# Designing a minibinder against antitoxin ParD

ParD is the antitoxin of a bacterial toxin–antitoxin pair. The site considered here covers two helical stretches and the glycine-containing loop between them, with leucines and other hydrophobic residues set among charged ones.

Target sequence: MPSSYAIGQHFEQFIKNQIAQGRYASASEVVRDALRLLEEVEQRRAAALETLREEIRKGLASGEGKSADEVLARLEGKYTRLAERG

Starting binder, 91 residues: SEEITADMLLEKVKEIEKNYPELVNPDGSMSEKAKANFAVPMIRFMRTYKVTKESLLIAAAILLEEYESGGKNPLIDAAVELLVEAIIEMN

Folding the sequences together gives this model.
């Protein structure tokens, strides 16, 4: 189980490795790129949340669509087949 | 019949996590097969209750918040992904 110390050591070694491999010139560059990537992940999440909020608004205003029984039956079949592959 | 809720889904996730710890790899990832093995019992569970688009939307929002605040449990993430897929297909 990671602790705050173990999480810190892991990231410190990751940064050192990136510099040693020549991918980055400095720790500041590694951190800046990591923050940029995290920002992109958070933006995708914000978009997913907004999609959910819009669907809630539409659900309050709309009563049309496929039944849950039909959709869940189809998804159960899909994932049963995927679970059996392999 | 009783309508599905986020709390019911969270309990089911915890049951699956307890009974099938191998679904999540040591690094926190899940294979496509593991996601499918998680999805089947979740769907079967949902099918024993009343499910509407609205109940799934509310549950997905609550589970996503639980994912964000509760340590980013990969199984909760997989549950949200499944609910969103179902919601989209109901359109």
């Amino acid at each position: 189980m990671p602790s705050s110390y173990a999480i810190g050591q892991h990231f410190e070694q990751f940064i050192k490795n990136q510099i040693a491999q020549g991918r980055y010139a400095s720790a500041s560059e590694v951190v800046r790129d990591a923050l940029r990537l995290l920002e992109e992940v958070e933006q995708r999440r914000a978009a997913a949340l907004e999609t959910l909020r819009e669907e809630i608004r539409k659900g309050l205003a709309s009563g049309e669509g496929k039944s849950a029984d039909e959709v869940l039956a189809r998804l159960e079949g899909k994932y049963t087949r995927l679970a059996e592959r392999g | 019949s009783e309508e599905i809720t986020a709390d019911m889904l969270l309990e089911k996730v915890k049951e699956i996590e307890k009974n099938y710890p191998e679904l999540v790899n040591p690094d926190g990832s899940m294979s496509e097969k593991a996601k499918a093995n998680f999805a089947v019992p979740m769907i079967r569970f949902m099918r024993t209750y009343k499910v509407t688009k609205e109940s799934l939307l509310i549950a997905a929002a609550i589970l996503l918040e639980e994912y964000e605040s509760g340590g980013k449990n990969p199984l909760i993430d997989a549950a949200v992904e499944l609910l969103v897929e179902a919601i989209i297909e109901m359109n």

All structures and changes in binding described here come from computation, not experiment. Each trial makes one mutation in the template, the best binder up to that point.

## Trial 1: asparagine 37 to lysine

Asn37, in the binder's second helix, grazes target Ala83. Lysine is predicted to be neutral and is not kept. It rests more fully against Ala83, but this small contact appears to add little.

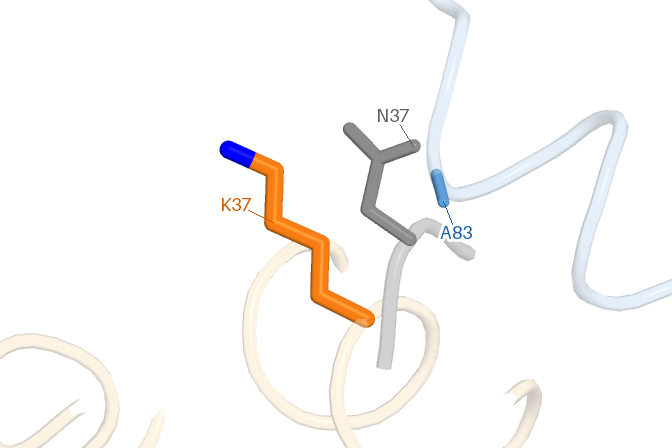
Asparagine 37 to lysine beside target Ala83, with the old side chain in gray, the new one in orange and the target in blue. Each close-up shows one of several predicted models, with close polar atoms joined by dashes; the discussion ignores those that don't recur across predictions.

## Trial 2: isoleucine 43 to histidine

Ile43, also in helix 2, lies against target Leu72, Leu75 and Glu76. The histidine variant is predicted to bind worse, so the template stands. No reliable model of its complex emerges, though a polar ring is plausibly a poor partner for two leucines.

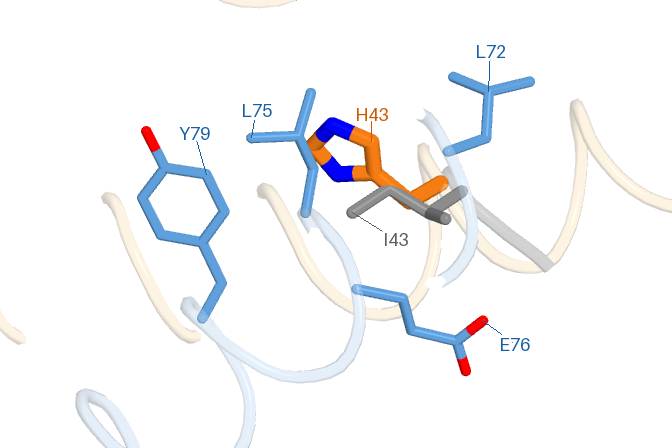
Isoleucine 43 to histidine, with target Leu72, Leu75, Glu76 and Tyr79.

## Trial 3: glutamate 2 to lysine

Glu2 sits in the binder's N-terminal loop and has no lasting contact with ParD. Predicted affinity is about the same after the charge reversal, and glutamate stays. Lysine finds no partner either.

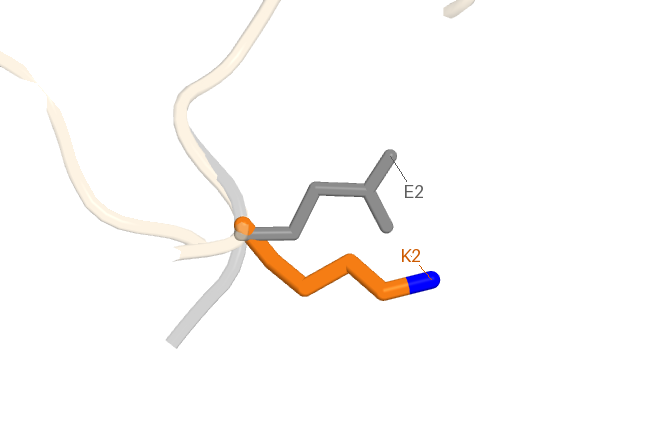
Glutamate 2 to lysine, with the old binder overlaid on the new pose and no target residue near enough to draw.

## Trial 4: glutamate 3 to serine

Neighboring Glu3 is likewise off the interface. Serine is predicted to be neutral and is not adopted. It also makes no stable contact, which probably explains the indifference.

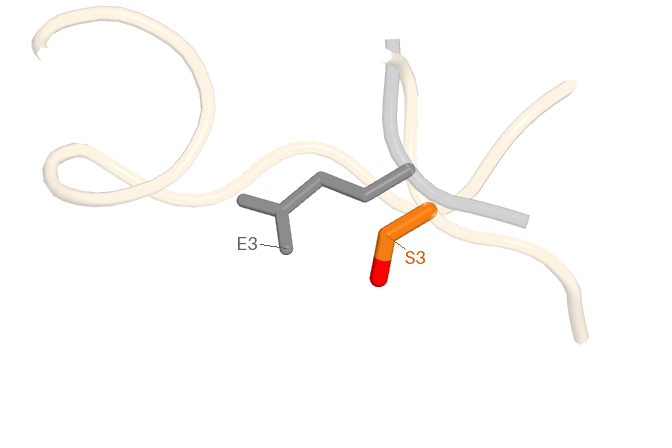
Glutamate 3 to serine, with no target residue in range.

## Trial 5: leucine 57 to alanine

Leu57, in binder helix 3, presses against target Glu55 and Ile56. Predicted affinity rises with alanine, and this variant becomes the template.

Ala57 meets target Leu60 instead. Binder Lys53 gains contact with target Gly59 and a hydrogen bond to Ser62, and binder Ala60 reaches target Ile56, while binder Leu64 leaves target Leu49. The smaller side chain seems to let ParD settle differently along helix 3.

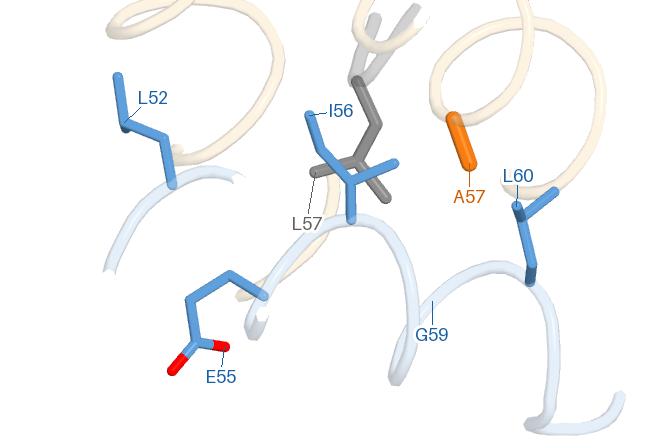
Leucine 57 to alanine, with target Leu52, Glu55, Ile56, Gly59 and Leu60.

## Trial 6: lysine 53 to arginine

Lys53, in helix 3, touches target Gly59 and hydrogen-bonds to Ser62 and the backbone of Gly63. Arginine is predicted to be deleterious and is dropped.

It trades those contacts for a salt bridge with target Glu55. Binder Ala57 shifts from target Leu60 to Ile56, and binder Ala60 from target Ile56 to Leu52. The new bridge may draw the helix out of its preferred alignment.

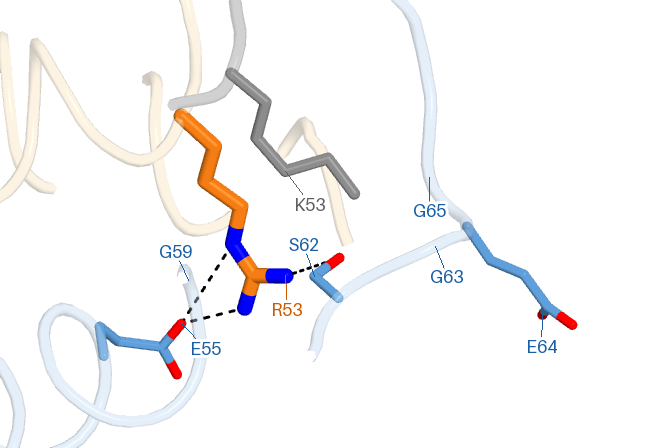
Lysine 53 to arginine, with target Glu55, Gly59 and Ser62 through Gly65.

## Trial 7: valine 51 to tyrosine

Val51, in the loop between binder helices 2 and 3, contacts target Ala68 and Leu72. With tyrosine, predicted affinity falls sharply, so valine remains.

Tyr51 keeps both contacts and adds a hydrogen bond to target Asp69, but binder Ala60 and Ile88 lose target Ile56 and Glu55, respectively. The bulky ring probably disturbs the wider fit.

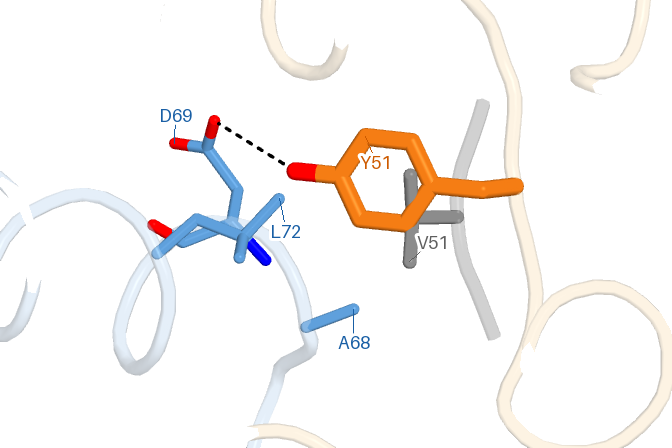
Valine 51 to tyrosine, with target Ala68, Asp69 and Leu72.

## Trial 8: serine 55 to glutamate

Binder Ser55, in helix 3, has no consistent target contact. The variant is predicted to bind about as well, leaving the template unchanged. The glutamate does not engage ParD either. Elsewhere, binder Arg47 gains a salt bridge to target Asp69 while binder Val51 and Leu64 lose contacts, changes that may offset each other.

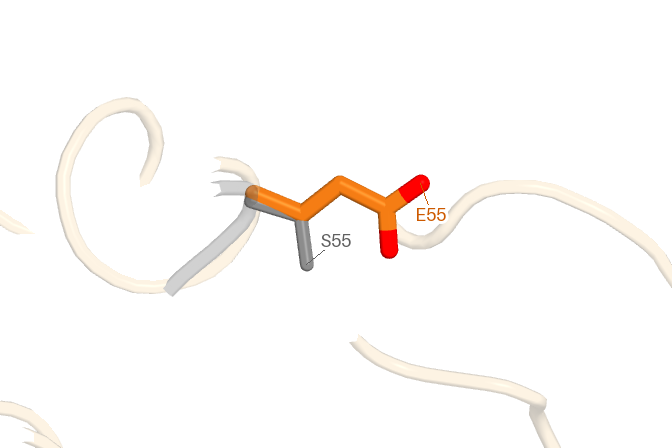
Serine 55 to glutamate, with no target residue close enough to show.

## Trial 9: isoleucine 43 to threonine

Binder Ile43 sits against target Leu72, Leu75 and Glu76. The threonine variant is predicted to bind worse and is set aside. Thr43 retains only Glu76, and the helix 3 contacts rearrange. Although branched like isoleucine, threonine is probably too short and polar to cover the leucines.

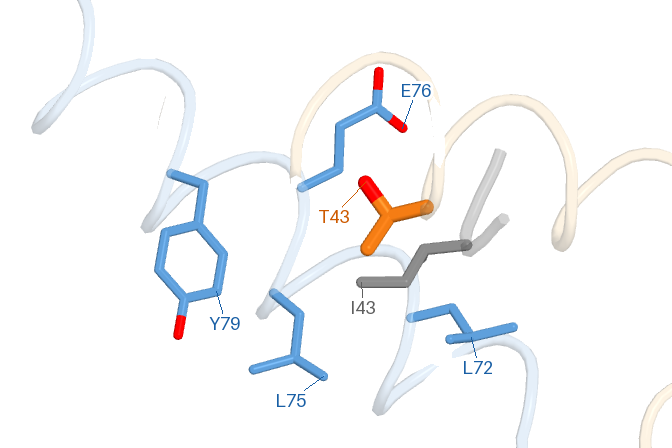
Isoleucine 43 to threonine, with target Leu72, Leu75, Glu76 and Tyr79.

## Trial 10: isoleucine 43 to lysine

Lysine replaces the same isoleucine, which faces target Leu72, Leu75 and Glu76. The mutation is predicted to be strongly deleterious, and Ile43 stays. The modelled complex is too uncertain to give contacts. Placing a charge against the leucines likely costs more than pairing with Glu76 could return.

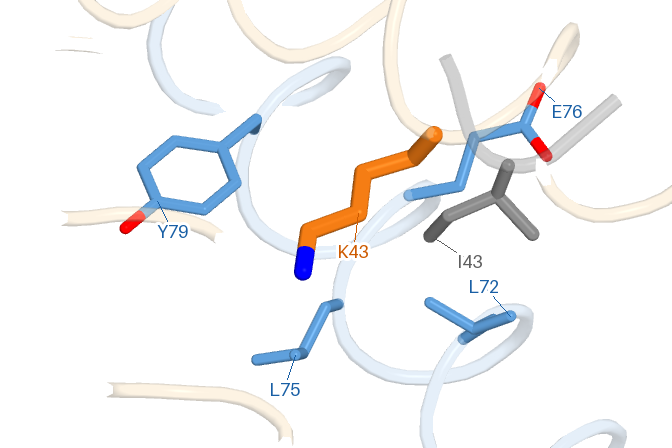
Isoleucine 43 to lysine, with target Leu72, Leu75, Glu76 and Tyr79.

## Trial 11: arginine 47 to lysine

Arg47, in helix 2, lies across target Leu72 and Ala73 and forms a salt bridge with Glu76. Predicted affinity holds level with lysine, and arginine is retained. Lys47 loses Ala73 but preserves the Leu72 contact and the bridge, suggesting that either long, positive side chain serves.

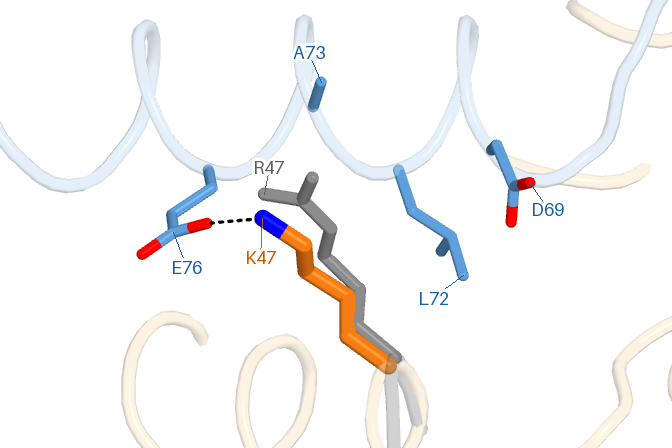
Arginine 47 to lysine, with target Asp69, Leu72, Ala73 and Glu76.

## Trial 12: tyrosine 67 to tryptophan

Tyr67, in helix 3, rests on target Arg45 and Leu49 and hydrogen-bonds to the arginine. Tryptophan is predicted to be neutral and is not carried forward. It touches only Leu49, so either the Arg45 interaction matters little or the larger ring compensates.

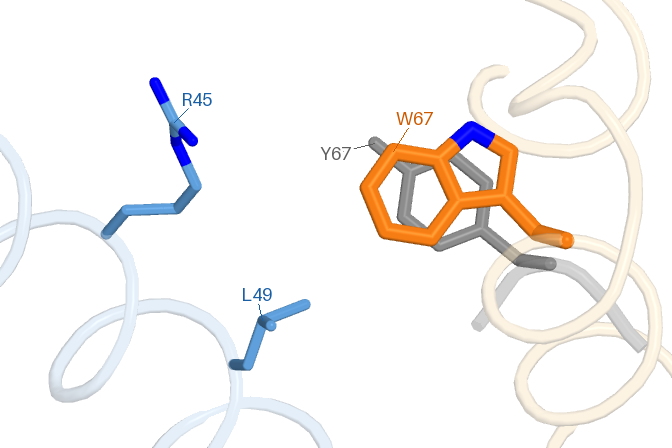
Tyrosine 67 to tryptophan, with target Arg45 and Leu49.

## Trial 13: glutamate 54 to lysine

Binder Glu54, in helix 3, only brushes target Leu60. The lysine variant is predicted to bind better and takes over as the template. Lys54 touches Leu60 just as lightly, so the contacts do not explain the gain. A positive charge may be better suited to the nearby target loop, which carries Glu64.

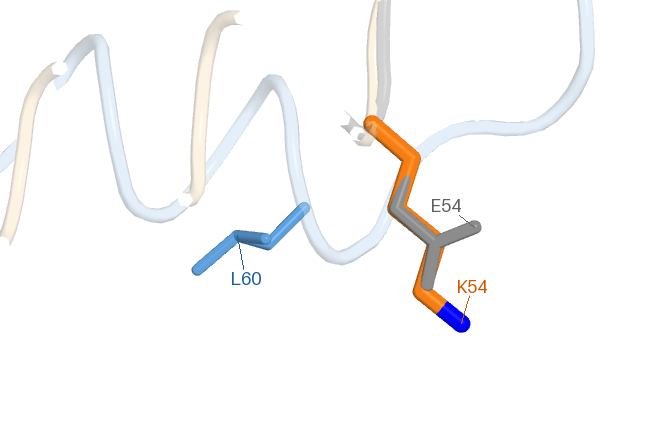
Glutamate 54 to lysine, with target Leu60.

## Trial 14: lysine 35 to arginine

Lys35, in binder helix 2, makes no persistent contact with ParD. Arginine leaves predicted affinity essentially unchanged, and the template stands. It keeps the charge and likewise stays off the interface.

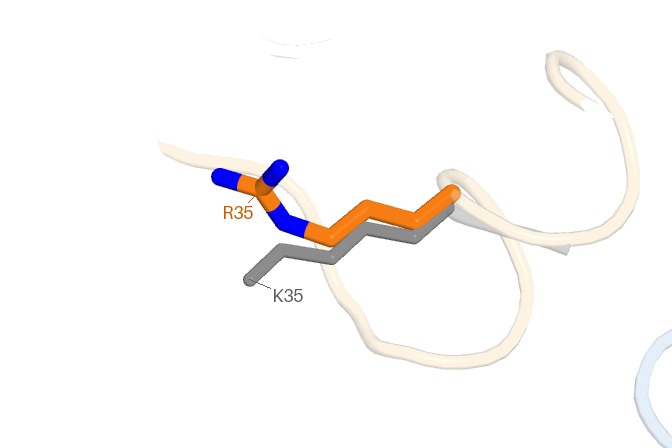
Lysine 35 to arginine, with no target residue nearby.

## Trial 15: valine 80 to glutamate

Val80, in binder helix 4, makes marginal contact with target Leu52. Predicted affinity falls with glutamate, which is discarded.

Glu80 has no stable target partner. Binder Ile87 replaces Ala60 against target Ile56, and binder Tyr67 and Glu68 both lose target Leu49. A charge beside this hydrophobic face probably unsettles the packing.

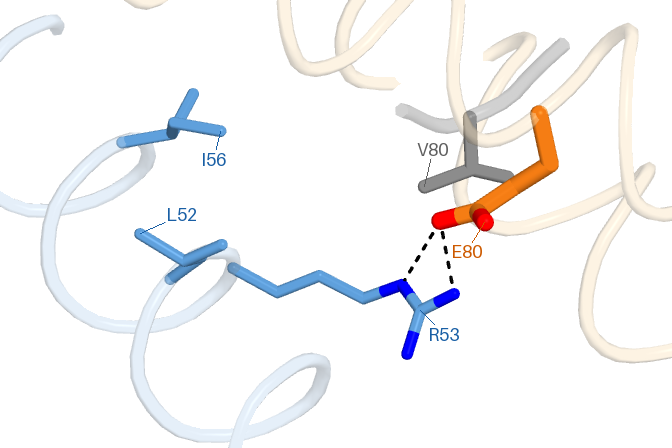
Valine 80 to glutamate, with target Leu52, Arg53 and Ile56.

## Trial 16: aspartate 77 to leucine

Asp77, in helix 4, forms a salt bridge with target Arg45 in the starting design but merely skims target Leu52 in the template. Leucine is predicted to be beneficial and joins the template. It lightly touches both Leu49 and Leu52 of the target. With such thin contacts, the gain may come from replacing a charge at the edge of a hydrophobic patch.

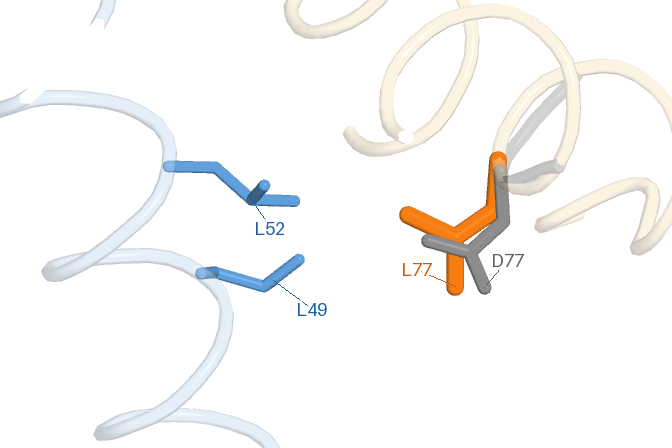
Aspartate 77 to leucine, with target Leu49 and Leu52.

## Trial 17: isoleucine 58 to methionine

Ile58, in helix 3, just reaches target Leu60. Methionine is predicted to be neutral, so isoleucine stays. The longer side chain makes the same glancing contact and apparently finds nothing more to cover.

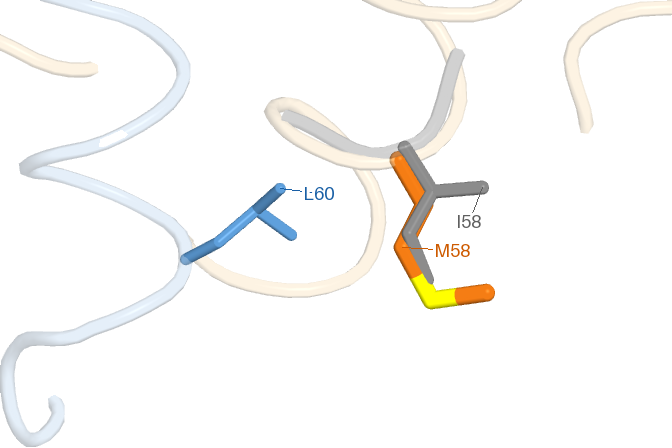
Isoleucine 58 to methionine, with target Leu60.

## The best design

The best design combines leucine 57 to alanine, glutamate 54 to lysine and aspartate 77 to leucine. It is predicted to bind far better than the starting binder, and its interface is modelled with confidence.

Final sequence: SEEITADMLLEKVKEIEKNYPELVNPDGSMSEKAKANFAVPMIRFMRTYKVTKKSLAIAAAILLEEYESGGKNPLILAAVELLVEAIIEMN

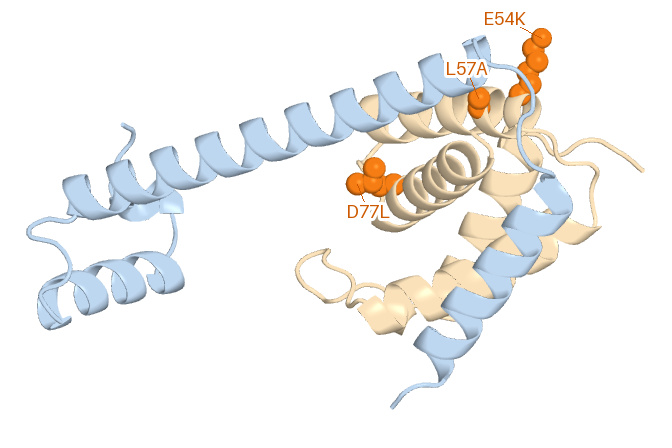
The final complex, with the target in pale blue, the binder in pale orange and side chains that differ from the start as orange spheres.

## What ParD wants from a binder

The predictions favor hydrophobic cover for target Leu72, Leu75 and Tyr79, supplied by binder Ala36, Ala39, Val40, Ile43 and Met46. At position 43, isoleucine outranks every polar or charged replacement tried. Salt bridges flank this patch, joining binder Arg44 and Arg47 to target Glu76, and binder Glu85 and Glu89 to target Lys78 and Arg74. Of these charged positions only 47 is tested, and lysine does about as well there.

Around the target's central loop, the predictions favor a small residue at binder position 57, lysines at 53 and 54, and a compact valine at 51. Near target Leu49 and Leu52, they favor nonpolar side chains at binder positions 77 and 80.

The models argue against polar residues at 43, acidic ones at 54, 77 and 80, tyrosine at 51 and arginine at 53. The last two suggest that a new hydrogen bond or salt bridge is a poor trade when it disturbs the surrounding fit.